Student: We start from two sequences.

The target, a Cna B-type domain-containing protein from Staphylococcus aureus: TTDINGTTITNKYTPRETAATVTKNWDDNNNQDGKRPTEIKVELYQDGKSTGKTAILNESNNWTHTWTGLDEKAKGQQVKYTVDELTKVNCYTTHVDNNDMGNLIVTNKYTPEKPNKPIYPENPKD

The binder, a nanobody: QVQLQESGGGLVQAGGSLRLSCAASGSTSSFSLAGWYRQAPGKQREFVAISPNGETYYAGSVKGRFTISRDNAKNTVYLQMNSLEPEDTAVYYCNVNIRNKQYWGQGTQVTVSA

Co-folded model of the target and the binder:
Amino acid sequence: TTDINGTTITNKYTPRETAATVTKNWDDNNNQDGKRPTEIKVELYQDGKSTGKTAILNESNNWTHTWTGLDEKAKGQQVKYTVDELTKVNCYTTHVDNNDMGNLIVTNKYTPEKPNKPIYPENPKD
Amino acid sequence: QVQLQESGGGLVQAGGSLRLSCAASGSTSSFSLAGWYRQAPGKQREFVAISPNGETYYAGSVKGRFTISRDNAKNTVYLQMNSLEPEDTAVYYCNVNIRNKQYWGQGTQVTVSA
């Protein structure tokens, strides 16, 4: 915006703001084995650095959160927003789609693991 | 296969209105997220409006002038653009999530003449 006050013109810079939405996707065959947690926590990153902004995703918010008022640019460059899942979810493999700063998707795919075999032979008594 | 069809763009004089539409075909699932982005020549793409789960959020430059809405029965998201300014000239893209997959429209040109 520009203010004009008779003798001085002052240009006010207003940085553009943007938003990012994170959505949690569960690829677990509709919670087949009942291992899905009731909530998970995510954190927003700006150009690879923590912003300290987190969100809890659960059924009550449809596994979705939107951060608003985010800087669109820093140091003249467009900011890249990404998320990371802070909650460790056993039996799941996590993939994060961080390619679109306005639409971020965290997917946990149900991947139960079987026990590893022993490295050494078993005791003959077994 | 899901396909998005954008429409409603065109040339309009400053102060005018346009309504953009983005309809999905090839799926019976509704949108879990819908949004609009725009890119002017020589500029980076910027956020315009998003509607996660029926809530709405707008870029500051369009708040009060643009309205995102959807018709879930038609799998269509709309952007009503009022009080258009030359600075709104851009290619407008819809972006939707259906069954946790992102889809992007091919873009529709909006040109606002002084």
């Amino acid at each position: 915006t520009t203010d004009i006050n008779g003798t001085t013109i002052t240009n006010k810079y207003t940085p553009r703001e943007t938003a990012a939405t994170v959505t949690k996707n569960w690829d677990d065959n509709n919670n087949q084995d009942g291992k899905r947690p009731t909530e998970i926590k995510v954190e927003l990153y700006q150009d690879g650095k923590s912003t300290g902004k987190t969100a809890i995703l659960n059924e009550s918010n449809n596994w979705t959160h939107t951060w608003t008022g985010l800087d669109e640019k820093a140091k003249g460059q467009q900011v890249k927003y990404t998320v990371d899942e802070l909650t460790k979810v056993n039996c799941y493999t996590t993939h994060v789609d961080n390619n679109d700063m306005g639409n971020l998707i965290v997917t946990n795919k149900y991947t139960p693991e079987k026990p590893n075999k022993p490295i050494y032979p078993e005791n003959p008594k077994d | 296969q899901v396909q998005l069809q954008e429409s409603g763009g065109g040339l309009v004089q400053a102060g005018g209105s346009l309504r953009l539409s983005c309809a999905a075909s090839g799926s019976t699932s509704s949108f879990s997220l819908a949004g609009w982005y725009r890119q002017a020549p020589g500029k980076q793409r910027e956020f315009v409006a998003i509607s996660p789960n029926g809530e709405t959020y707008y870029a500051g430059s369009v708040k009060g002038r643009f309205t995102i809405s959807r018709d879930n029965a038609k799998n269509t998201v709309y952007l009503q653009m009022n009080s258009l300014e030359p600075e709104d000239t851009a290619v407008y893209y819809c972006n939707v999530n259906i069954r946790n997959k992102q889809y992007w429209g091919q873009g529709t040109q909006v040109t606002v003449s002084a």

Where do they meet?

Tutor: The site includes the target's strand residues Thr21, Thr23, Asn25, Thr66 and Ile105, and loop residues Ala19, Asn62, Thr68 and Asp100 through Asn103. All three nanobody CDR loops and some framework face it. Numbering is sequential, without an antibody scheme. Structures and outcomes here all come from computation, not measurement.

Student: The first step changes the binder's leucine 33 to asparagine and proline 52 to leucine. Both touch the target's Thr21, and Leu33 also meets its Asn103. Does binding improve, suffer or hold?

Tutor: It is predicted to suffer badly. No reliable complex emerges, so we cannot read new contacts. Losing proline's rigid ring may unsettle CDR2, but either mutation could be responsible.

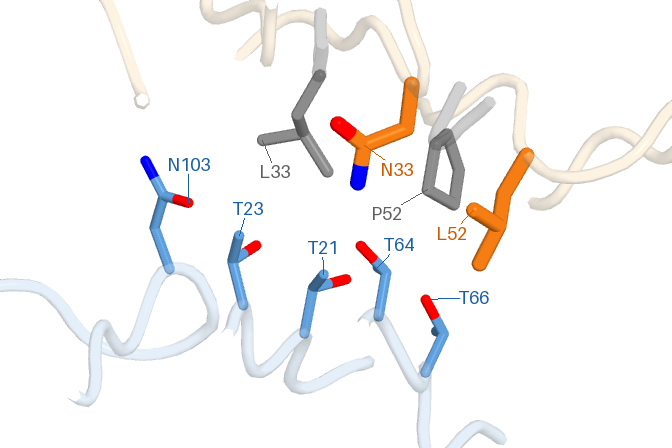
Leucine 33 to asparagine and proline 52 to leucine near the target's Thr21 and Asn103, with old side chains gray, new ones orange and target residues blue. These views use one predicted model apiece and draw its polar contacts as dashes; the text counts only contacts that most of the models share.

Student: Next, isoleucine 50 to leucine and tyrosine 57 to tryptophan. Ile50 grazes the target's Ala19, Thr21 and Thr66, while Tyr57 rests on Thr66 and Thr68. Does affinity fall?

Tutor: Yes, predicted affinity falls sharply, and the binder's placement becomes uncertain. Tryptophan may be too bulky, or leucine's different branching may fit poorly.

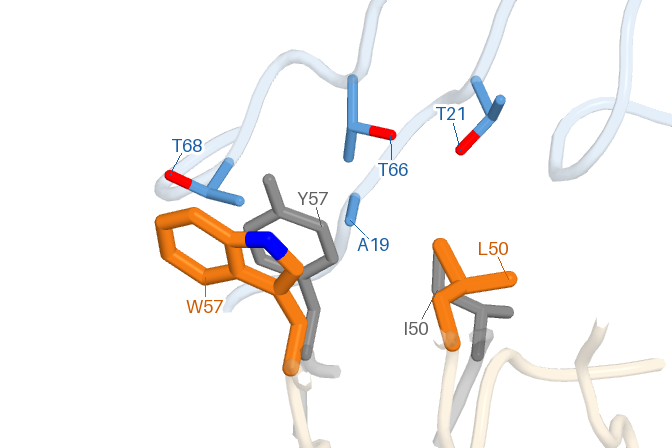
Isoleucine 50 to leucine and tyrosine 57 to tryptophan, with the target's Ala19, Thr21, Thr66 and Thr68.

Student: Take tyrosine 57 to phenylalanine alone, over those same threonines. Is that a stronger binder?

Tutor: No, it is predicted to be about equivalent, and we retain tyrosine. Phenylalanine covers the target's Thr66 and Thr68, plus Ala19. The hydroxyl seems dispensable, with the ring doing the packing against their methyl groups.

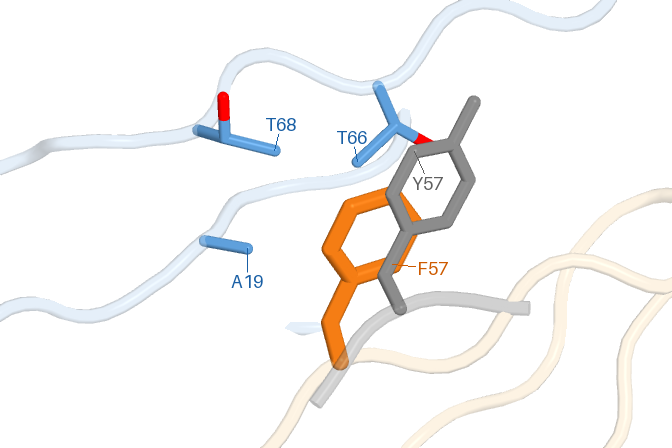
Tyrosine 57 to phenylalanine beside the target's Ala19, Thr66 and Thr68.

Student: Now leucine 33 to asparagine with asparagine 100 to glutamine. Leu33 lies against the target's Thr21 and Asn103, and Asn100 in CDR3 hydrogen bonds to its Asn25. Is binding kept, gained or lost?

Tutor: A gain is predicted, and this becomes the parent sequence. Asn33 hydrogen bonds to the target's Asn103 and Gly102 backbone. The longer Gln100 stays against Asn25 and reaches the Trp26 backbone. Both amides plausibly suit these polar partners, though we cannot divide the credit. Tolerance of Asn33 here casts suspicion on Leu52 in the first step.

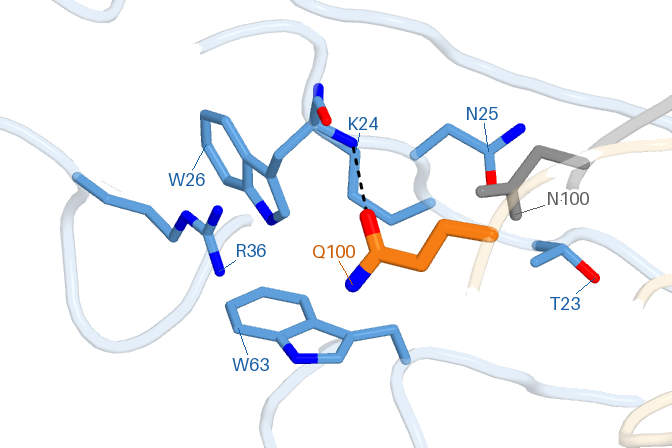
Asparagine 100 to glutamine near the target's Asn25 and Trp26.

Student: Consider asparagine 53 to leucine and tyrosine 57 to arginine. Asn53 only brushes the target's Asn61, Asn62 and Thr64, and Tyr57 now covers Ala19, Thr66 and Thr68. What is your estimate?

Tutor: Predicted binding is greatly impaired, with no dependable docking. A flexible, charged arginine may replace the ring poorly, and leucine brings a greasy group among polar neighbors.

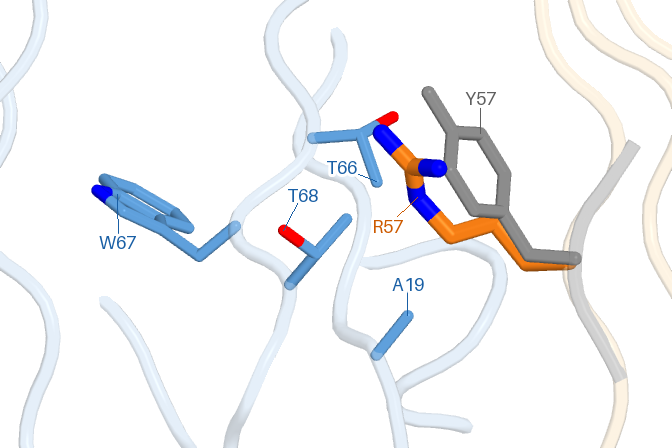
Tyrosine 57 to arginine, overlaid on the earlier design's pose, near the target's Ala19, Thr66 and Thr68.

Student: Do asparagine 33 to isoleucine and tyrosine 57 to asparagine reduce affinity? Asn33 bonds to the target's Gly102 and Asn103, and Tyr57 covers its alanine and threonine patch.

Tutor: Yes, the expected drop is large, and no convincing complex forms. Isoleucine cannot make those side-chain hydrogen bonds, and asparagine offers little packing surface, so either loss may matter.

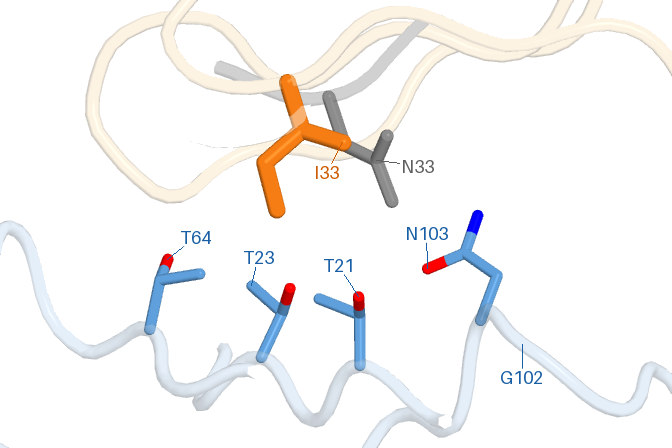
Asparagine 33 to isoleucine near the target's Thr21, Gly102 and Asn103.

Student: What about proline 52 to alanine and tyrosine 57 to leucine? Pro52 sits on the target's Thr21, and Tyr57 on the same patch. Is this stronger?

Tutor: No, it is modelled as far weaker, with no settled position. Both replacements are nonpolar, which suggests that shape or rigidity matters as well as hydrophobicity.

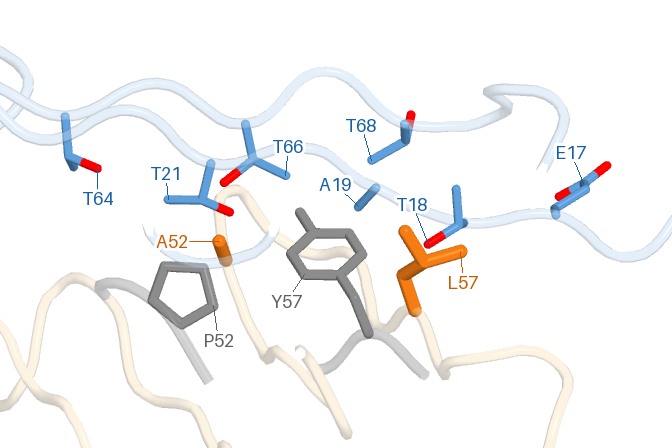
Proline 52 to alanine and tyrosine 57 to leucine, with the target's Ala19, Thr21, Thr66 and Thr68.

Student: Then come asparagine 95 to tyrosine and glutamine 100 to glutamate. Asn95 hydrogen bonds to the target's Asn103, and Gln100 to Asn25 and the Trp26 backbone. Keep, gain or lose?

Tutor: A heavy loss is predicted, and the arrangement is unresolved. Tyrosine may crowd Asn103, while glutamate gives up glutamine's hydrogen bond donor and adds a charge.

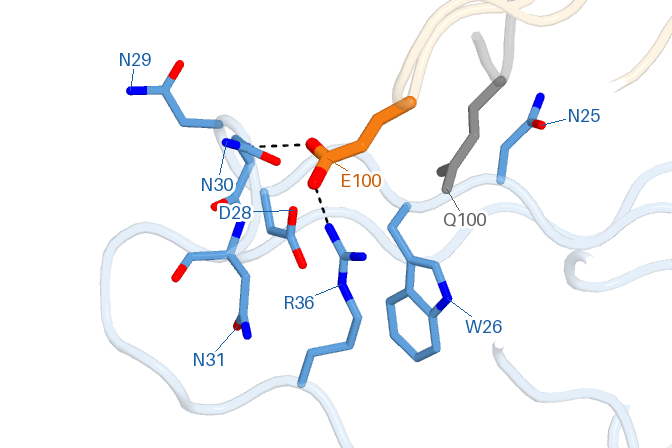
Glutamine 100 to glutamate near the target's Asn25, Trp26 and Asp28.

Student: Estimate the effect of proline 52 to isoleucine with asparagine 95 to aspartate. Their present partners are the target's Thr21 and Asn103, respectively.

Tutor: Binding is computed to be much worse, without a trustworthy structure. Isoleucine may distort the loop, or aspartate may bury an unpaired charge.

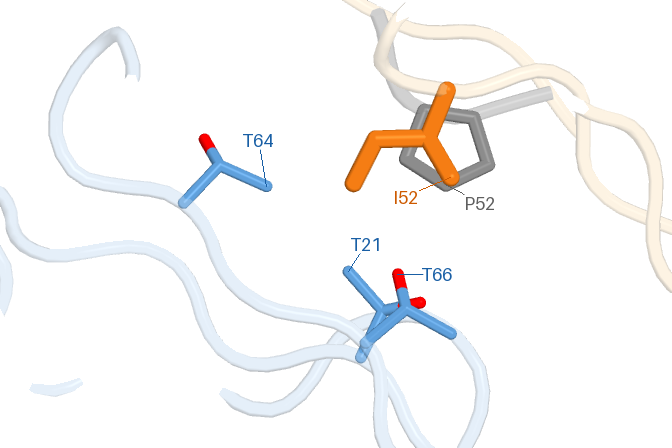
Proline 52 to isoleucine, overlaid on the earlier design's pose, near the target's Thr21, Thr64 and Thr66.

Student: Does glutamine 100 to threonine alone lower affinity? Gln100 still bonds to the target's Asn25 and Trp26.

Tutor: Yes, predicted affinity decreases. Thr100 touches Trp26 but loses both hydrogen bonds, and the binder's Asn33 loses its bond to the target's Asn103. Threonine is probably too short to bond as glutamine does, and the disturbance seems to spread.

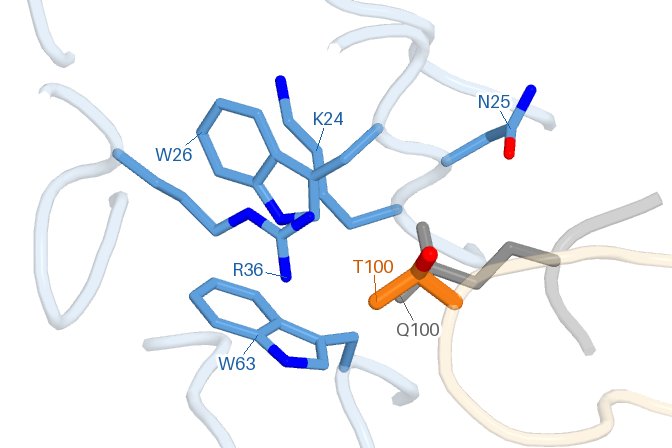
Glutamine 100 to threonine beside the target's Lys24, Asn25 and Trp26.

Student: Next are serine 32 to threonine and asparagine 97 to histidine. Ser32 has no lasting target contact, and Asn97 hydrogen bonds to the target's Asn103. Is the variant stronger?

Tutor: Yes, it is predicted to be stronger, and becomes the parent sequence. His97 keeps that bond and adds packing against the target's Thr23 and Ile105, although the binder's Asn33 loses its hydrogen bonds. Thr32 makes no steady contact. A ring that both bonds and packs is the likelier explanation, but histidine is never tested alone.

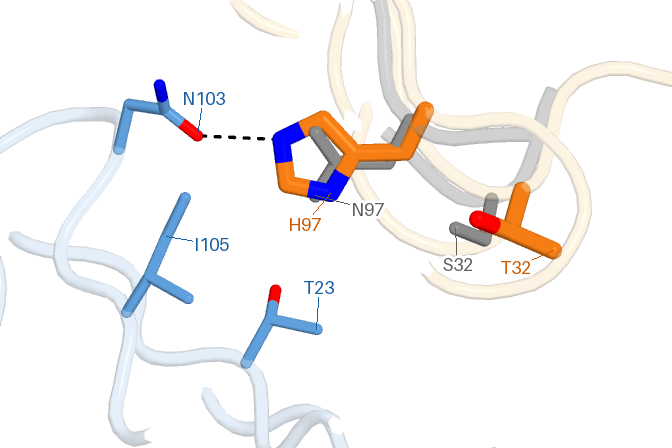
Serine 32 to threonine and asparagine 97 to histidine, with the target's Thr23, Asn103 and Ile105.

Student: Now asparagine 53 to aspartate and glutamine 102 to asparagine. Here Asn53 bonds to the target's Asn62 and Asn61 backbone, while the binder's Gln102 bonds to Asn103 and touches Ile105. Is binding kept?

Tutor: No, a large loss is expected, and no clear binding mode remains. Aspartate removes a donor, and the shortened amide at 102 may fall short of its partners.

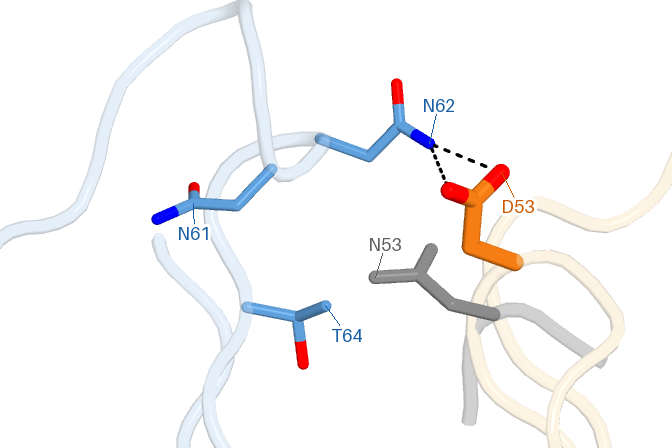
Asparagine 53 to aspartate near the target's Asn61, Asn62 and Thr64.

Student: How do proline 52 to glycine and tyrosine 57 to leucine fare? The proline still meets the target's Thr21, and the tyrosine its Ala19, Thr66 and Thr68.

Tutor: They are predicted to impair binding severely, leaving its geometry uncertain. Glycine may loosen the loop, but Leu57 also appears in the earlier pairing with alanine and could explain both results.

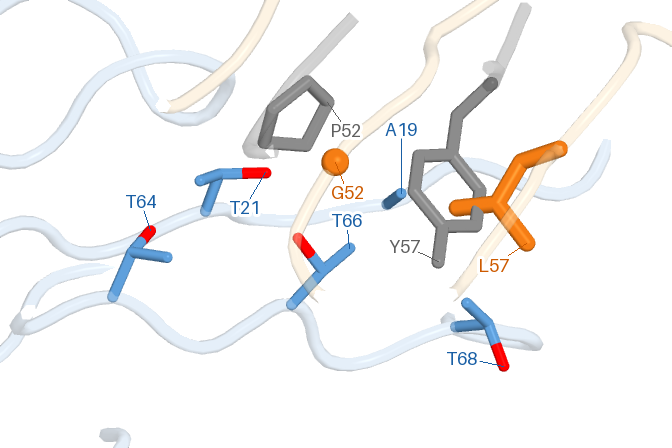
Proline 52 to glycine and tyrosine 57 to leucine near the target's Ala19, Thr21, Thr66 and Thr68.

Student: Does isoleucine 50 to asparagine reduce affinity? Ile50 currently presses against the target's Gly102.

Tutor: No, predicted affinity rises greatly, giving a new parent sequence. Asn50 hydrogen bonds to the target's Thr21 and Gly102 backbone, apparently satisfying polar groups that isoleucine cannot. Elsewhere, the backbone of the binder's Gly60 gains bonds to the target's Glu17 and Glu72, and the binder's Gln102 bonds to the target's Asp97. The whole nanobody may seat better.

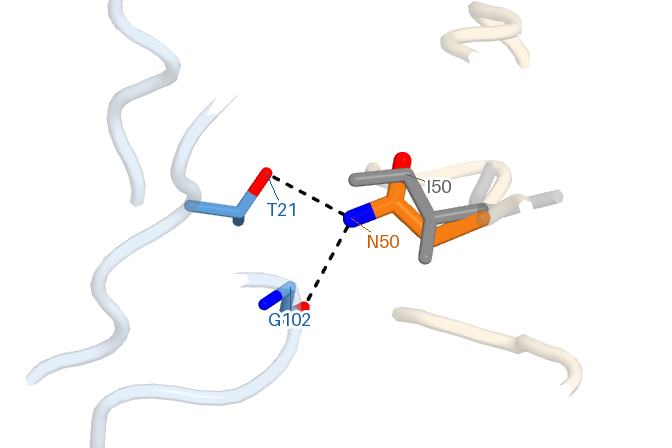
Isoleucine 50 to asparagine beside the target's Thr21 and Gly102.

Student: Is asparagine 50 to aspartate with tyrosine 57 to histidine stronger? Asn50 has those bonds to the target's Thr21 and Gly102, and Tyr57 covers its usual patch.

Tutor: No, it is computed to be much weaker, with no credible docking. Aspartate adds charge and lacks the amide donor, while histidine is a smaller, more polar ring. Either could be responsible.

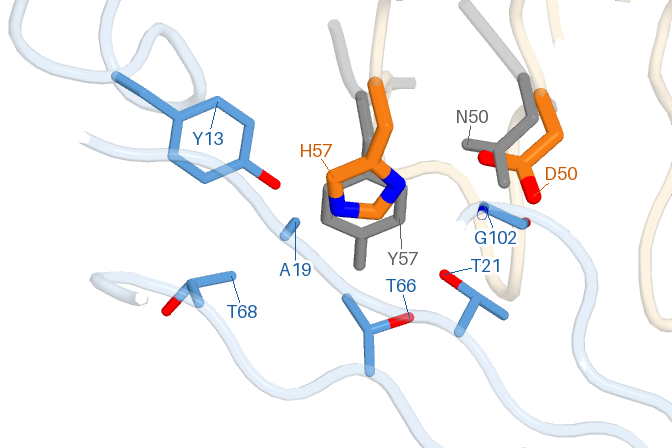
Asparagine 50 to aspartate and tyrosine 57 to histidine, with the target's Thr21, Thr66, Thr68 and Gly102.

Student: Take asparagine 33 to arginine and asparagine 50 to isoleucine. Asn33 now only skims the target's Thr21, Gly102 and Asn103, while Asn50 bonds to the first two. Keep, gain or lose?

Tutor: The prediction is a large loss. Arg33 packs against the target's Thr21 and Asn103 and bonds to Thr23 and the Gly102 backbone, but Ile50 makes only glancing contact, and the binder's Gly60 loses its bond to Glu72. Undoing Asn50 probably explains the drop, which arginine's new contacts do not offset.

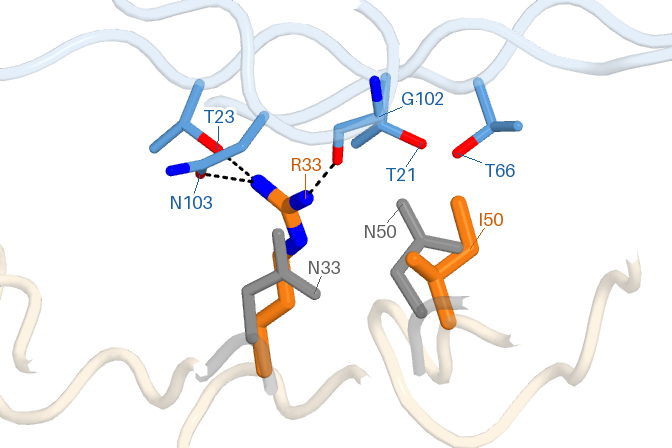
Asparagine 33 to arginine and asparagine 50 to isoleucine near the target's Thr21, Thr23, Gly102 and Asn103.

Student: What is your estimate for asparagine 33 to tyrosine and proline 52 to arginine? Asn33 has those same light contacts, and Pro52 rests on the target's Thr21.

Tutor: Predicted binding is far worse, and the complex is poorly defined. Two large side chains may overcrowd the space around Thr21.

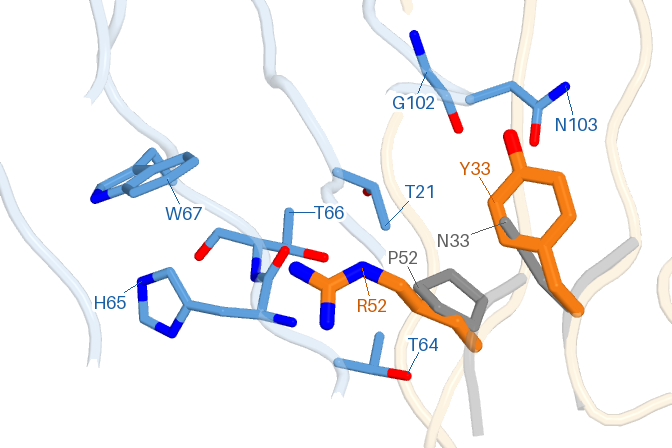
Asparagine 33 to tyrosine and proline 52 to arginine, overlaid on the earlier design's pose, near the target's Thr21, Thr64 and Asn103.

Student: Which design is best overall?

Tutor: The parent sequence carrying Thr32, Asn33, Asn50, His97 and Gln100. It is predicted to bind far better than the start, with a confidently modelled interface.

Its sequence is: QVQLQESGGGLVQAGGSLRLSCAASGSTSSFTNAGWYRQAPGKQREFVANSPNGETYYAGSVKGRFTISRDNAKNTVYLQMNSLEPEDTAVYYCNVHIRQKQYWGQGTQVTVSA

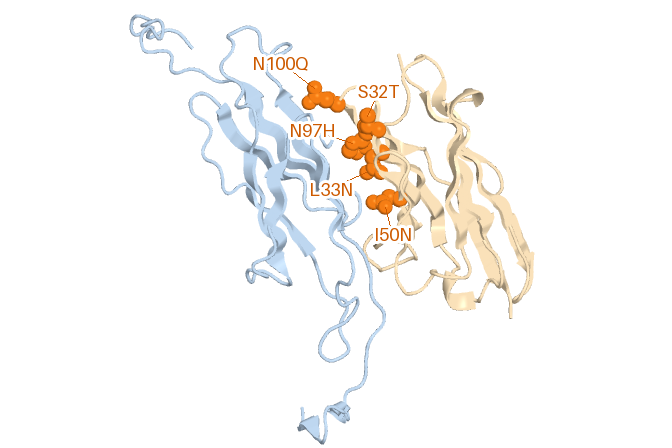
The final complex, with the target pale blue, the binder pale orange and side chains that differ from the start as orange spheres.

Student: What does this target want from a binder?

Tutor: The predictions favor neutral hydrogen bonding groups beside compact packing surfaces. The clearest case is the binder's Asn50, bridging the target's Thr21 and Gly102 backbone. In CDR3, Asn95, His97 and Gln102 converge on the target's Asn103, with the latter two also covering Ile105. Position 100 favors glutamine over threonine for reaching the target's Asn25 and Trp26. The framework's Tyr37, Arg45, Phe47 and Trp104 hold the target's Asp100 to Gly102 loop, though none is varied.

The predictions also favor keeping Pro52 against the target's Thr21, and tyrosine or phenylalanine at 57 over its Ala19, Thr66 and Thr68. They argue against returning to isoleucine at 50. More tentatively, since these mutations always come paired, they discourage replacing Pro52, using other side chains at 57, or turning the binder's interface amides into acids.